The target is a biliverdin-producing heme oxygenase from Actinomadura.

Target sequence: MYQDARRTAEPFSARLRAATRPDHDGTESTPYMTALLDGRLTRDQYGALIAQLHFVYDVLERAADHMRDDPVAGPFDLPGLRRLPGLEADLVHFHGPGWASRIEPDGATAAYCARLREVCFDWPGGFVAHGYTRYLGDLSGGQAIGARVARAYDLDADGVRFYRFDEKPKALKERYRALLDAAPWSPAEQDRVIDEVRTAYRLNADLAAALDRTLTET

Starting minibinder: MFLSEYGTAESLLERFDRLVETGTGTPREYFFILVQLEYYRDNGSDEDNVSPDDIRRAVEKLRRILR

Predicted starting complex, target first:
């Protein structure tokens, strides 16, 4: 059994988490997110979030299809991880069956999607970085947000399917971290993955900040 | 969502302590932390190294700050 505590101070998943810890408390606590959690959004304003997330997961999960046979990236597309089917069910709930013609990406979402197209289809580390950013967030703080949204807006399964996982969130996170720890990356490639996760967090912060504009439409 | 794996109870408690120590926390930041810690208080966390009492005490402090 391989074990040398002096050579392996931390597994890569732990190093990645430490290196990408948010530096400023305001990046995710936007006016829009505060209103969401306080139950002050209209149903249309909440639907705006789900619409923007649809564009992001559409590109990310198309990249997952493309990367299926990649020996590094492919295993990260864990069963039960994908969000698009639940998002589309929620979009039907909030926008009706014609939802696809009623949504479009805002500038921040378009920039996020452009980055995903740039780094998730040809670079296994890029794909994994963006999956890490979205899915581990969905499995962590997203669980708290989903529970609060369901309660605040009196939603049932059809309105909050995005937040539901068929497997335990802890088990999915542990499997994703195990794949990160086993990934055959040099230190330089690990640094590239860390840098892309930082970029992904900035893109997510921009998406959240852009949703603040929906607060002035009431 | 916009949260990473920094939406864990341990990370939220650490962030709360830092904001208090530095005096830099805003009401929105405290509210965002409060909502997530209330979820963990009511549903448990998946973190063996986090005391339910620490979560409860942080929730109580946050509610006083936000009154």
């Amino acid at each position: 059994m391989y074990q040398d505590a002096r050579r392996t101070a931390e597994p890569f998943s732990a190093r990645l988490r430490a290196a990408t810890r948010p530096d400023h408390d305001g990046t995710e606590s936007t006016p829009y997110m505060t209103a969401l959690l306080d139950g002050r959004l209209t149903r249309d304003q909440y639907g705006a979030l789900i619409a923007q997330l649809h564009f992001v997961y559409d590109v990310l999960e198309r990249a997952a299809d493309h990367m299926r046979d990649d020996p590094v990236a492919g295993p990260f597309d864990l069963p039960g991880l994908r969000r698009l089917p639940g998002l589309e069910a929620d979009l039907v709930h909030f926008h009706g069956p014609g939802w696809a013609s009623r949504i479009e990406p805002d500038g921040a979402t378009a920039a996020y999607c452009a980055r995903l197209r740039e780094v998730c289809f040809d670079w296994p580390g890029g794909f994994v970085a963006h999956g890490y950013t979205r899915y581990l967030g969905d499995l962590s703080g997203g669980q708290a947000i989903g529970a609060r949204v369901a309660r605040a807006y009196d939603l049932d399964a059809d309105g909050v399917r995005f937040y539901r996982f068929d497997e335990k969130p802890k088990a999915l996170k542990e499997r994703y971290r195990a794949l990160l720890d086993a990934a055959p990356w040099s230190p330089a490639e690990q640094d590239r993955v860390i840098d892309e996760v930082r970029t992904a967090y900035r893109l997510n912060a921009d998406l959240a900040a852009a949703l603040d504009r929906t607060l002035t439409e009431t | 969502m916009f949260l990473s794996e920094y939406g864990t109870a341990e990370s939220l408690l650490e962030r709360f302590d830092r904001l208090v120590e530095t005096g830099t926390g805003t009401p929105r930041e405290y509210f965002f932390i409060l909502v997530q810690l209330e979820y963990y208080r009511d549903n448990g966390s998946d973190e063996d190294n986090v005391s339910p009492d620490d979560i409860r005490r942080a929730v109580e402090k946050l509610r006083r700050i936000l009154r």

The structures and binding outcomes here are all computed, with no experimental measurements behind them.

## Variant 1: Ser4Asn

Ser4, in the binder's N-terminal loop, rests against target Tyr201. Ser4Asn: no real change in predicted binding. Asn keeps that contact and hydrogen-bonds to target Glu28, but binder Arg18 loses its salt bridge to target Asp25. The starting design remains the current lead.

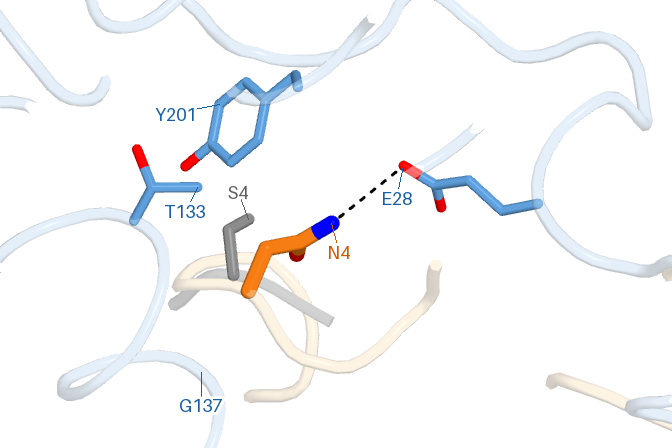
Ser4Asn, with the old side chain in gray, the new one in orange, and target Glu28, Thr133, Gly137 and Tyr201 in blue. The close-ups each come from a single predicted structure, whose polar contacts are dashed; some don't hold up in repeat predictions, and the text doesn't count them.

## Variant 2: Arg18Asp

Arg18, on the binder's first helix, pairs with target Asp25. After Arg18Asp, predicted affinity is on a par with the current lead. Asp finds no lasting partner, which suggests the salt bridge contributes little. Arg18 stays.

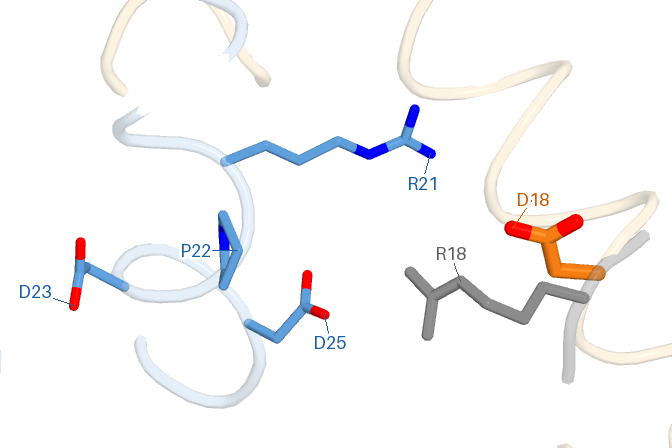
Arg18Asp beside target Arg21, Pro22, Asp23 and Asp25.

## Variant 3: Ser11Asp

Ser11, on the same helix, hydrogen-bonds to target Arg17. Against the current lead, Ser11Asp is predicted to make a better binder. Asp forms salt bridges with target Arg17 and Arg21, so the likely gain is a negative charge facing a positive patch. The swap is carried forward.

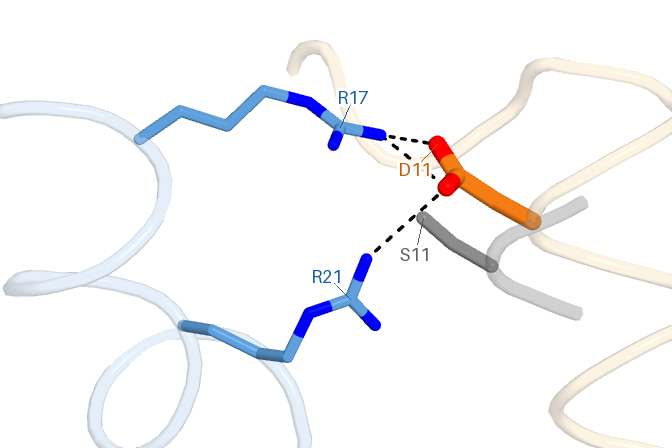
Ser11Asp with target Arg17 and Arg21.

## Variant 4: Tyr6Phe + Gly7Thr

In the binder's loop, Tyr6 lies against target Arg17, Arg21 and His24, hydrogen-bonding to Thr20 and the arginines' backbone. Binder Gly7 only grazes target Ser140 and Gly141. Tyr6Phe + Gly7Thr: a better predicted binder, and both swaps are kept.

Phe gives up those hydrogen bonds but sits against target Arg17, Thr20, Arg21 and Pro22. Thr bonds to the backbone of target Gly141, and binder Ser4 gains a bond to target Glu28. Replacing glycine may also stiffen the loop, though neither swap can be credited alone.

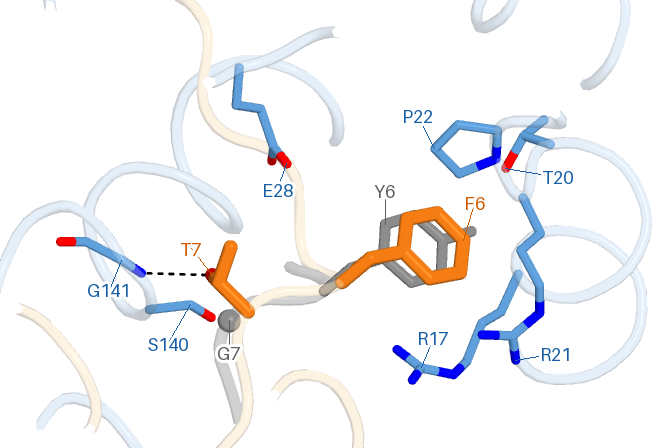
Tyr6Phe + Gly7Thr among target Arg17, Thr20, Arg21, Pro22 and Gly141.

## Variant 5: Glu29Asp + Phe32Met

On the binder's second helix, Glu29 hydrogen-bonds to the backbone of target Gly26, while Phe32 covers target Glu28, Ser29 and Met33. After these swaps, the binder is expected to lose affinity relative to the current lead. Asp hardly reaches the target, and Met touches target Ser29 and Leu37. The shorter acid or the missing ring could be responsible, and both swaps are dropped.

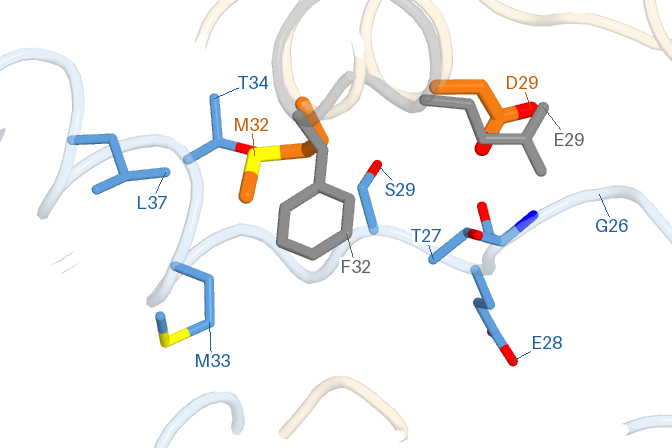
Glu29Asp + Phe32Met near target Gly26, Glu28, Ser29, Met33 and Leu37.

## Variant 6: Phe6Asp

Binder Phe6 contacts target Arg17, Thr20, Arg21 and Pro22. Phe6Asp is predicted to leave a poorer binder than the current lead. Asp makes salt bridges with target Arg17 and Arg177 but loses most of the ring's packing. Charge apparently cannot replace that surface coverage, so Phe stays.

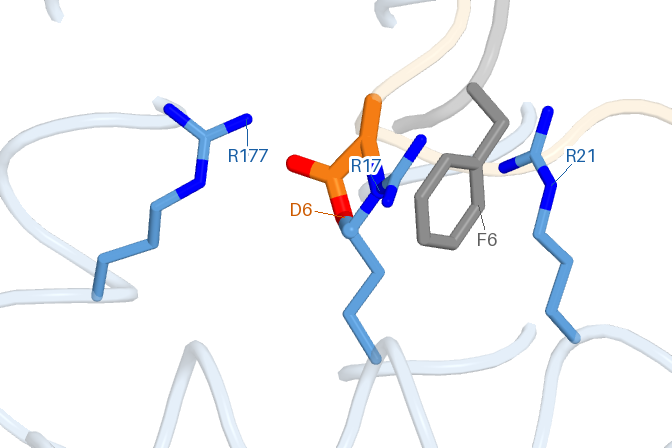
Phe6Asp with target Arg17, Arg21 and Arg177, the old binder overlaid on the new pose.

## Variant 7: Glu5Lys + Phe6Asn + Phe31Asp

Binder Glu5 forms salt bridges with target Arg17 and Arg177 and a hydrogen bond with Tyr132. Binder Phe6 lies along the target's Arg17 helix, and binder Phe31 meets target Thr34, Leu37 and Asp38. The three swaps together: a far worse predicted binder, so none is kept.

The pose shifts, with Lys moving to target Pro22 and Tyr201, Asn bonding to target Tyr132 and Ser140, and Asp pairing with target Arg148. Reversing a charge beside arginines is a plausible culprit, but two aromatic rings disappear as well.

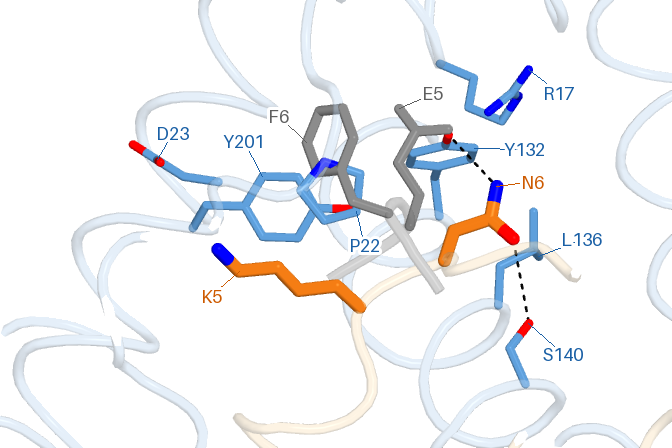
Glu5Lys and Phe6Asn with target Arg17, Pro22, Tyr132, Ser140 and Tyr201, the old binder overlaid on the new pose.

## Variant 8: Thr7Arg

Binder Thr7 hydrogen-bonds to the backbone of target Gly141. After Thr7Arg, the binder shows a large loss in predicted affinity relative to the current lead. Arg trades that bond for contacts with target His24 and Glu28, while binder Ser4 and Met1 lose hydrogen bonds. The long side chain probably disturbs how the loop sits, despite its new salt bridge to target Glu28. Thr stays.

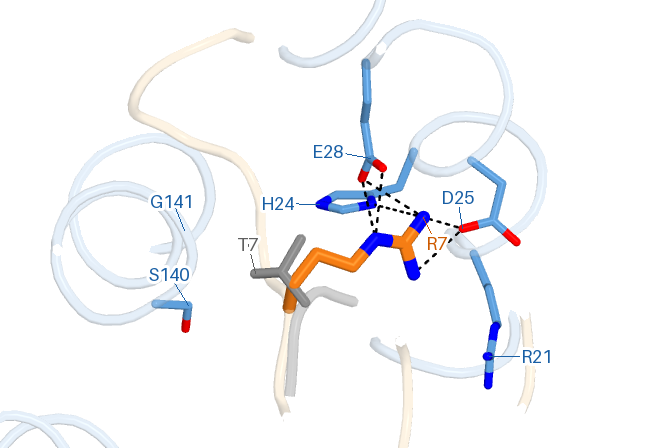
Thr7Arg with target His24, Glu28, Ser140 and Gly141.

## Variant 9: Gln36Met

Gln36, on the binder's second helix, touches target Ala144. Against the current lead, Gln36Met is predicted to give a better binder. Met reaches both Ala144 and Ile145 on the target, a nonpolar surface that probably suits it better than an amide. The swap is kept.

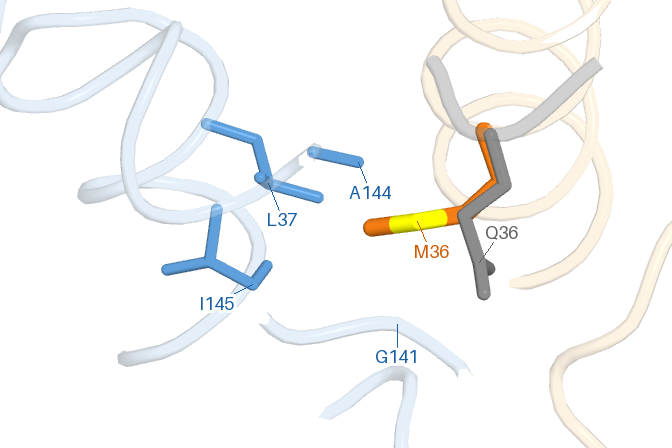
Gln36Met beside target Leu37, Gly141, Ala144 and Ile145.

## Variant 10: Glu5Lys + Arg28Tyr

Binder Glu5 pairs with target Arg17 and Arg177, and binder Arg28 leans on target Ser29, Pro31 and Thr34. Glu5Lys + Arg28Tyr: a worse predicted binder, and the pair is dropped. Tyr keeps Arg's contacts and adds target Thr30. Lys hydrogen-bonds to target Thr20 and Tyr201 but forfeits the salt bridges, making it the likelier, though unproven, cause.

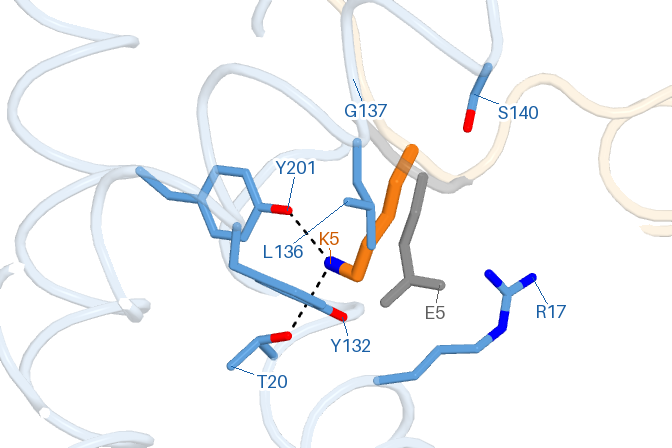
Glu5Lys among target Arg17, Thr20, Tyr132, Leu136 and Tyr201.

## Variant 11: Leu3Ala + Glu10Ala + Leu12Met

Binder Leu3 touches target Gly137, Gly141 and Ile145, whereas Glu10 and Leu12, on the binder's first helix, have no consistent target partner. After these swaps, the binder shows a predicted gain in affinity over the current lead, and all three are carried forward.

Ala3 touches only target Gly141, and the other two stay off the interface. Binder Met1 picks up target Leu211, binder Phe6 reaches target Tyr201, and binder Ser4 bonds to target Glu28. A smaller residue may let the loop settle, but the contacts don't reveal which swap matters.

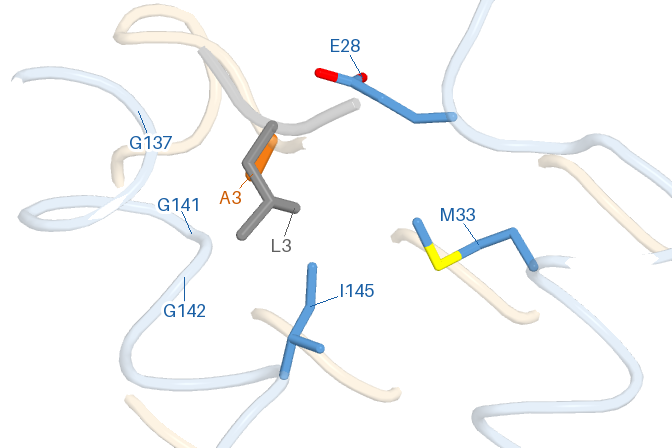
Leu3Ala with target Gly137, Gly141 and Ile145.

## Variant 12: Phe6Tyr + Phe32Ile

Binder Phe6 now rests on target Arg17, Thr20, Arg21 and Tyr201, and binder Phe32 on target Glu28 and Leu37. The pair is predicted to leave a poorer binder than the current lead and is dropped.

Tyr keeps the packing and adds hydrogen bonds. Ile exchanges target Leu37 for Ser29, and binder Met36 loses target Ala144. Looser packing along the second helix may explain the result, though a cost from Tyr can't be excluded.

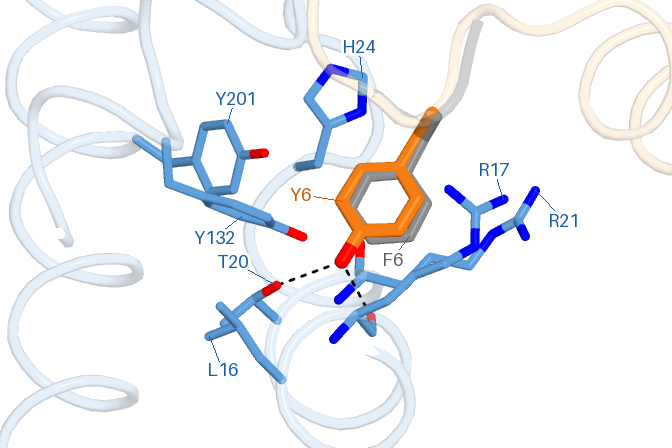
Phe6Tyr with target Arg17, Thr20, Arg21 and Tyr201.

## Variant 13: Glu5Asp + Tyr39Met

Binder Glu5 engages target Arg17, Tyr132, Leu136 and Arg177, while Tyr39, on the binder's second helix, covers target Gln143, Ala144 and Ala147. Glu5Asp + Tyr39Met: a far worse predicted binder, so neither is kept.

Asp retains all of Glu's contacts, and Met trades target Gln143 for Arg148. These contacts don't explain so large a drop. The shorter acid may strain the loop, or the ring may matter.

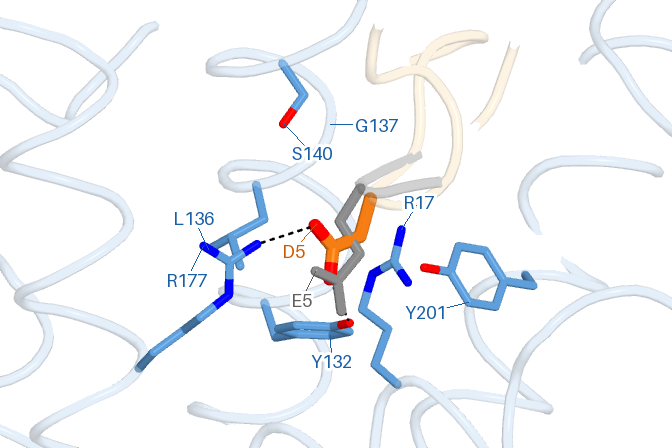
Glu5Asp with target Arg17, Tyr132, Leu136 and Arg177.

## Variant 14: Phe6His

Binder Phe6 sits against target Arg17, Thr20, Arg21 and Tyr201. After Phe6His, predicted affinity roughly matches the current lead. His preserves that packing and adds hydrogen bonds to target Thr20 and the backbone of Arg17. A ring seems to count for more here than polar bonds do. Phe stays.

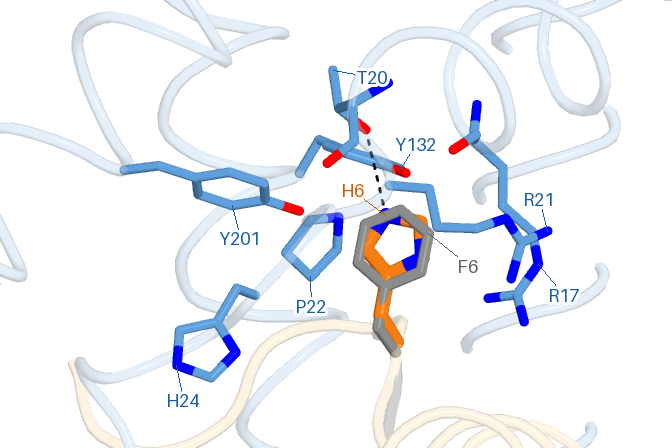
Phe6His among target Arg17, Thr20, Arg21, Pro22 and Tyr201.

## Variant 15: Glu5Leu + Phe31Asn

Binder Glu5 bridges target Arg17 and Arg177, and binder Phe31 lies over target Thr34, Leu37 and Asp38. Against the current lead, these swaps are predicted to give a poorer binder. Leu occupies Glu's place without its salt bridges or its bond to target Tyr132, and Asn only brushes the surface. Either loss could matter, and both swaps are dropped.

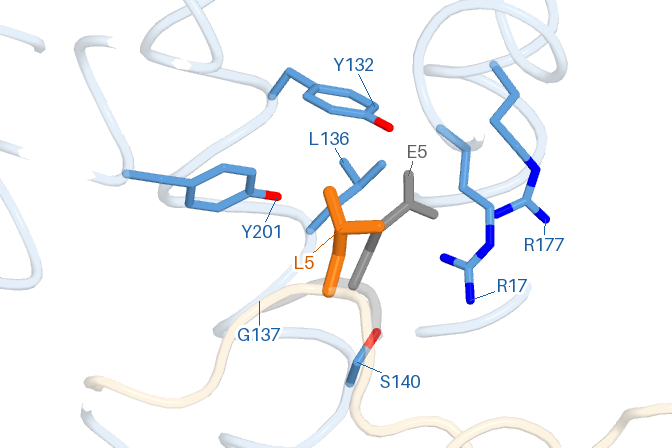
Glu5Leu with target Arg17, Tyr132, Leu136 and Arg177.

## Variant 16: Val35Ile

Val35, on the binder's second helix, touches target Leu37 and Arg148. Val35Ile: essentially no change in predicted binding. Ile has the same partners, so its extra carbon apparently adds little. Val stays.

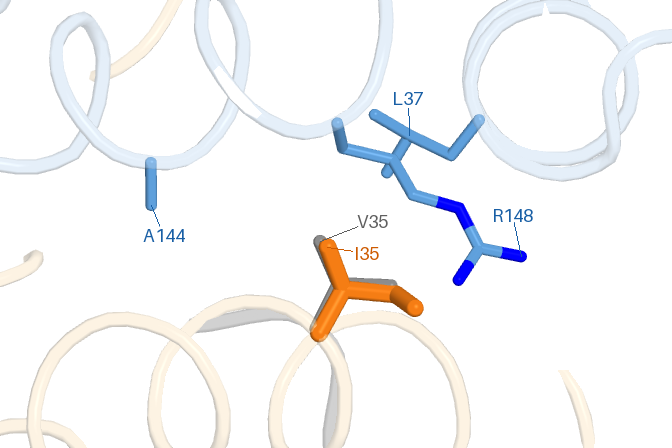
Val35Ile beside target Leu37, Ala144 and Arg148.

## What the predictions favor

The best design is variant 11, predicted to bind far better than the start. It carries Leu3Ala + Tyr6Phe + Gly7Thr + Glu10Ala + Ser11Asp + Leu12Met + Gln36Met.

Final sequence: MFASEFTTAADMLERFDRLVETGTGTPREYFFILVMLEYYRDNGSDEDNVSPDDIRRAVEKLRRILR

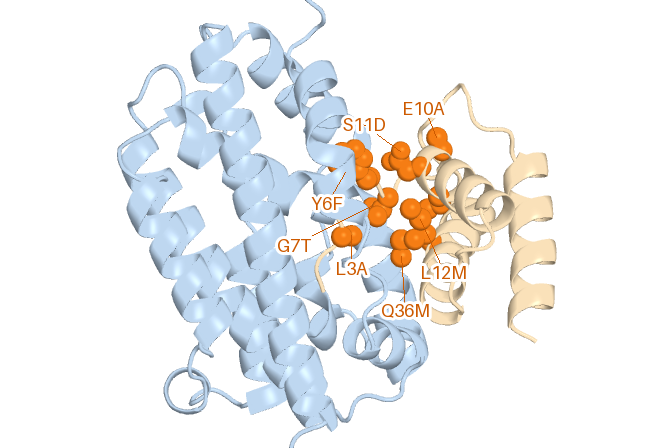
The final complex, with the target in pale blue, the binder in pale orange, and side chains that differ from the start as orange spheres.

The predictions favor acids facing the target's Arg17, Arg21 and Arg177: Asp at binder position 11 and probably Glu at 5, although Glu5 is only ever replaced alongside other swaps. The binder's loop does best with a ring at 6 (Phe or His) and a compact Thr at 7 bonding to target Gly141. Ala at 3 fits too.

On the binder's second helix, they favor nonpolar packing around target Leu37 and Ala144. Met36 has direct support, while the case for keeping Phe31, Phe32 and Tyr39 rests on combined swaps.

The binder changes to avoid are Asp at 6, Arg at 7 and probably Lys at 5. The first two each form new salt bridges yet weaken predicted binding, so weigh any new charge pair against the packing and hydrogen bonds it displaces.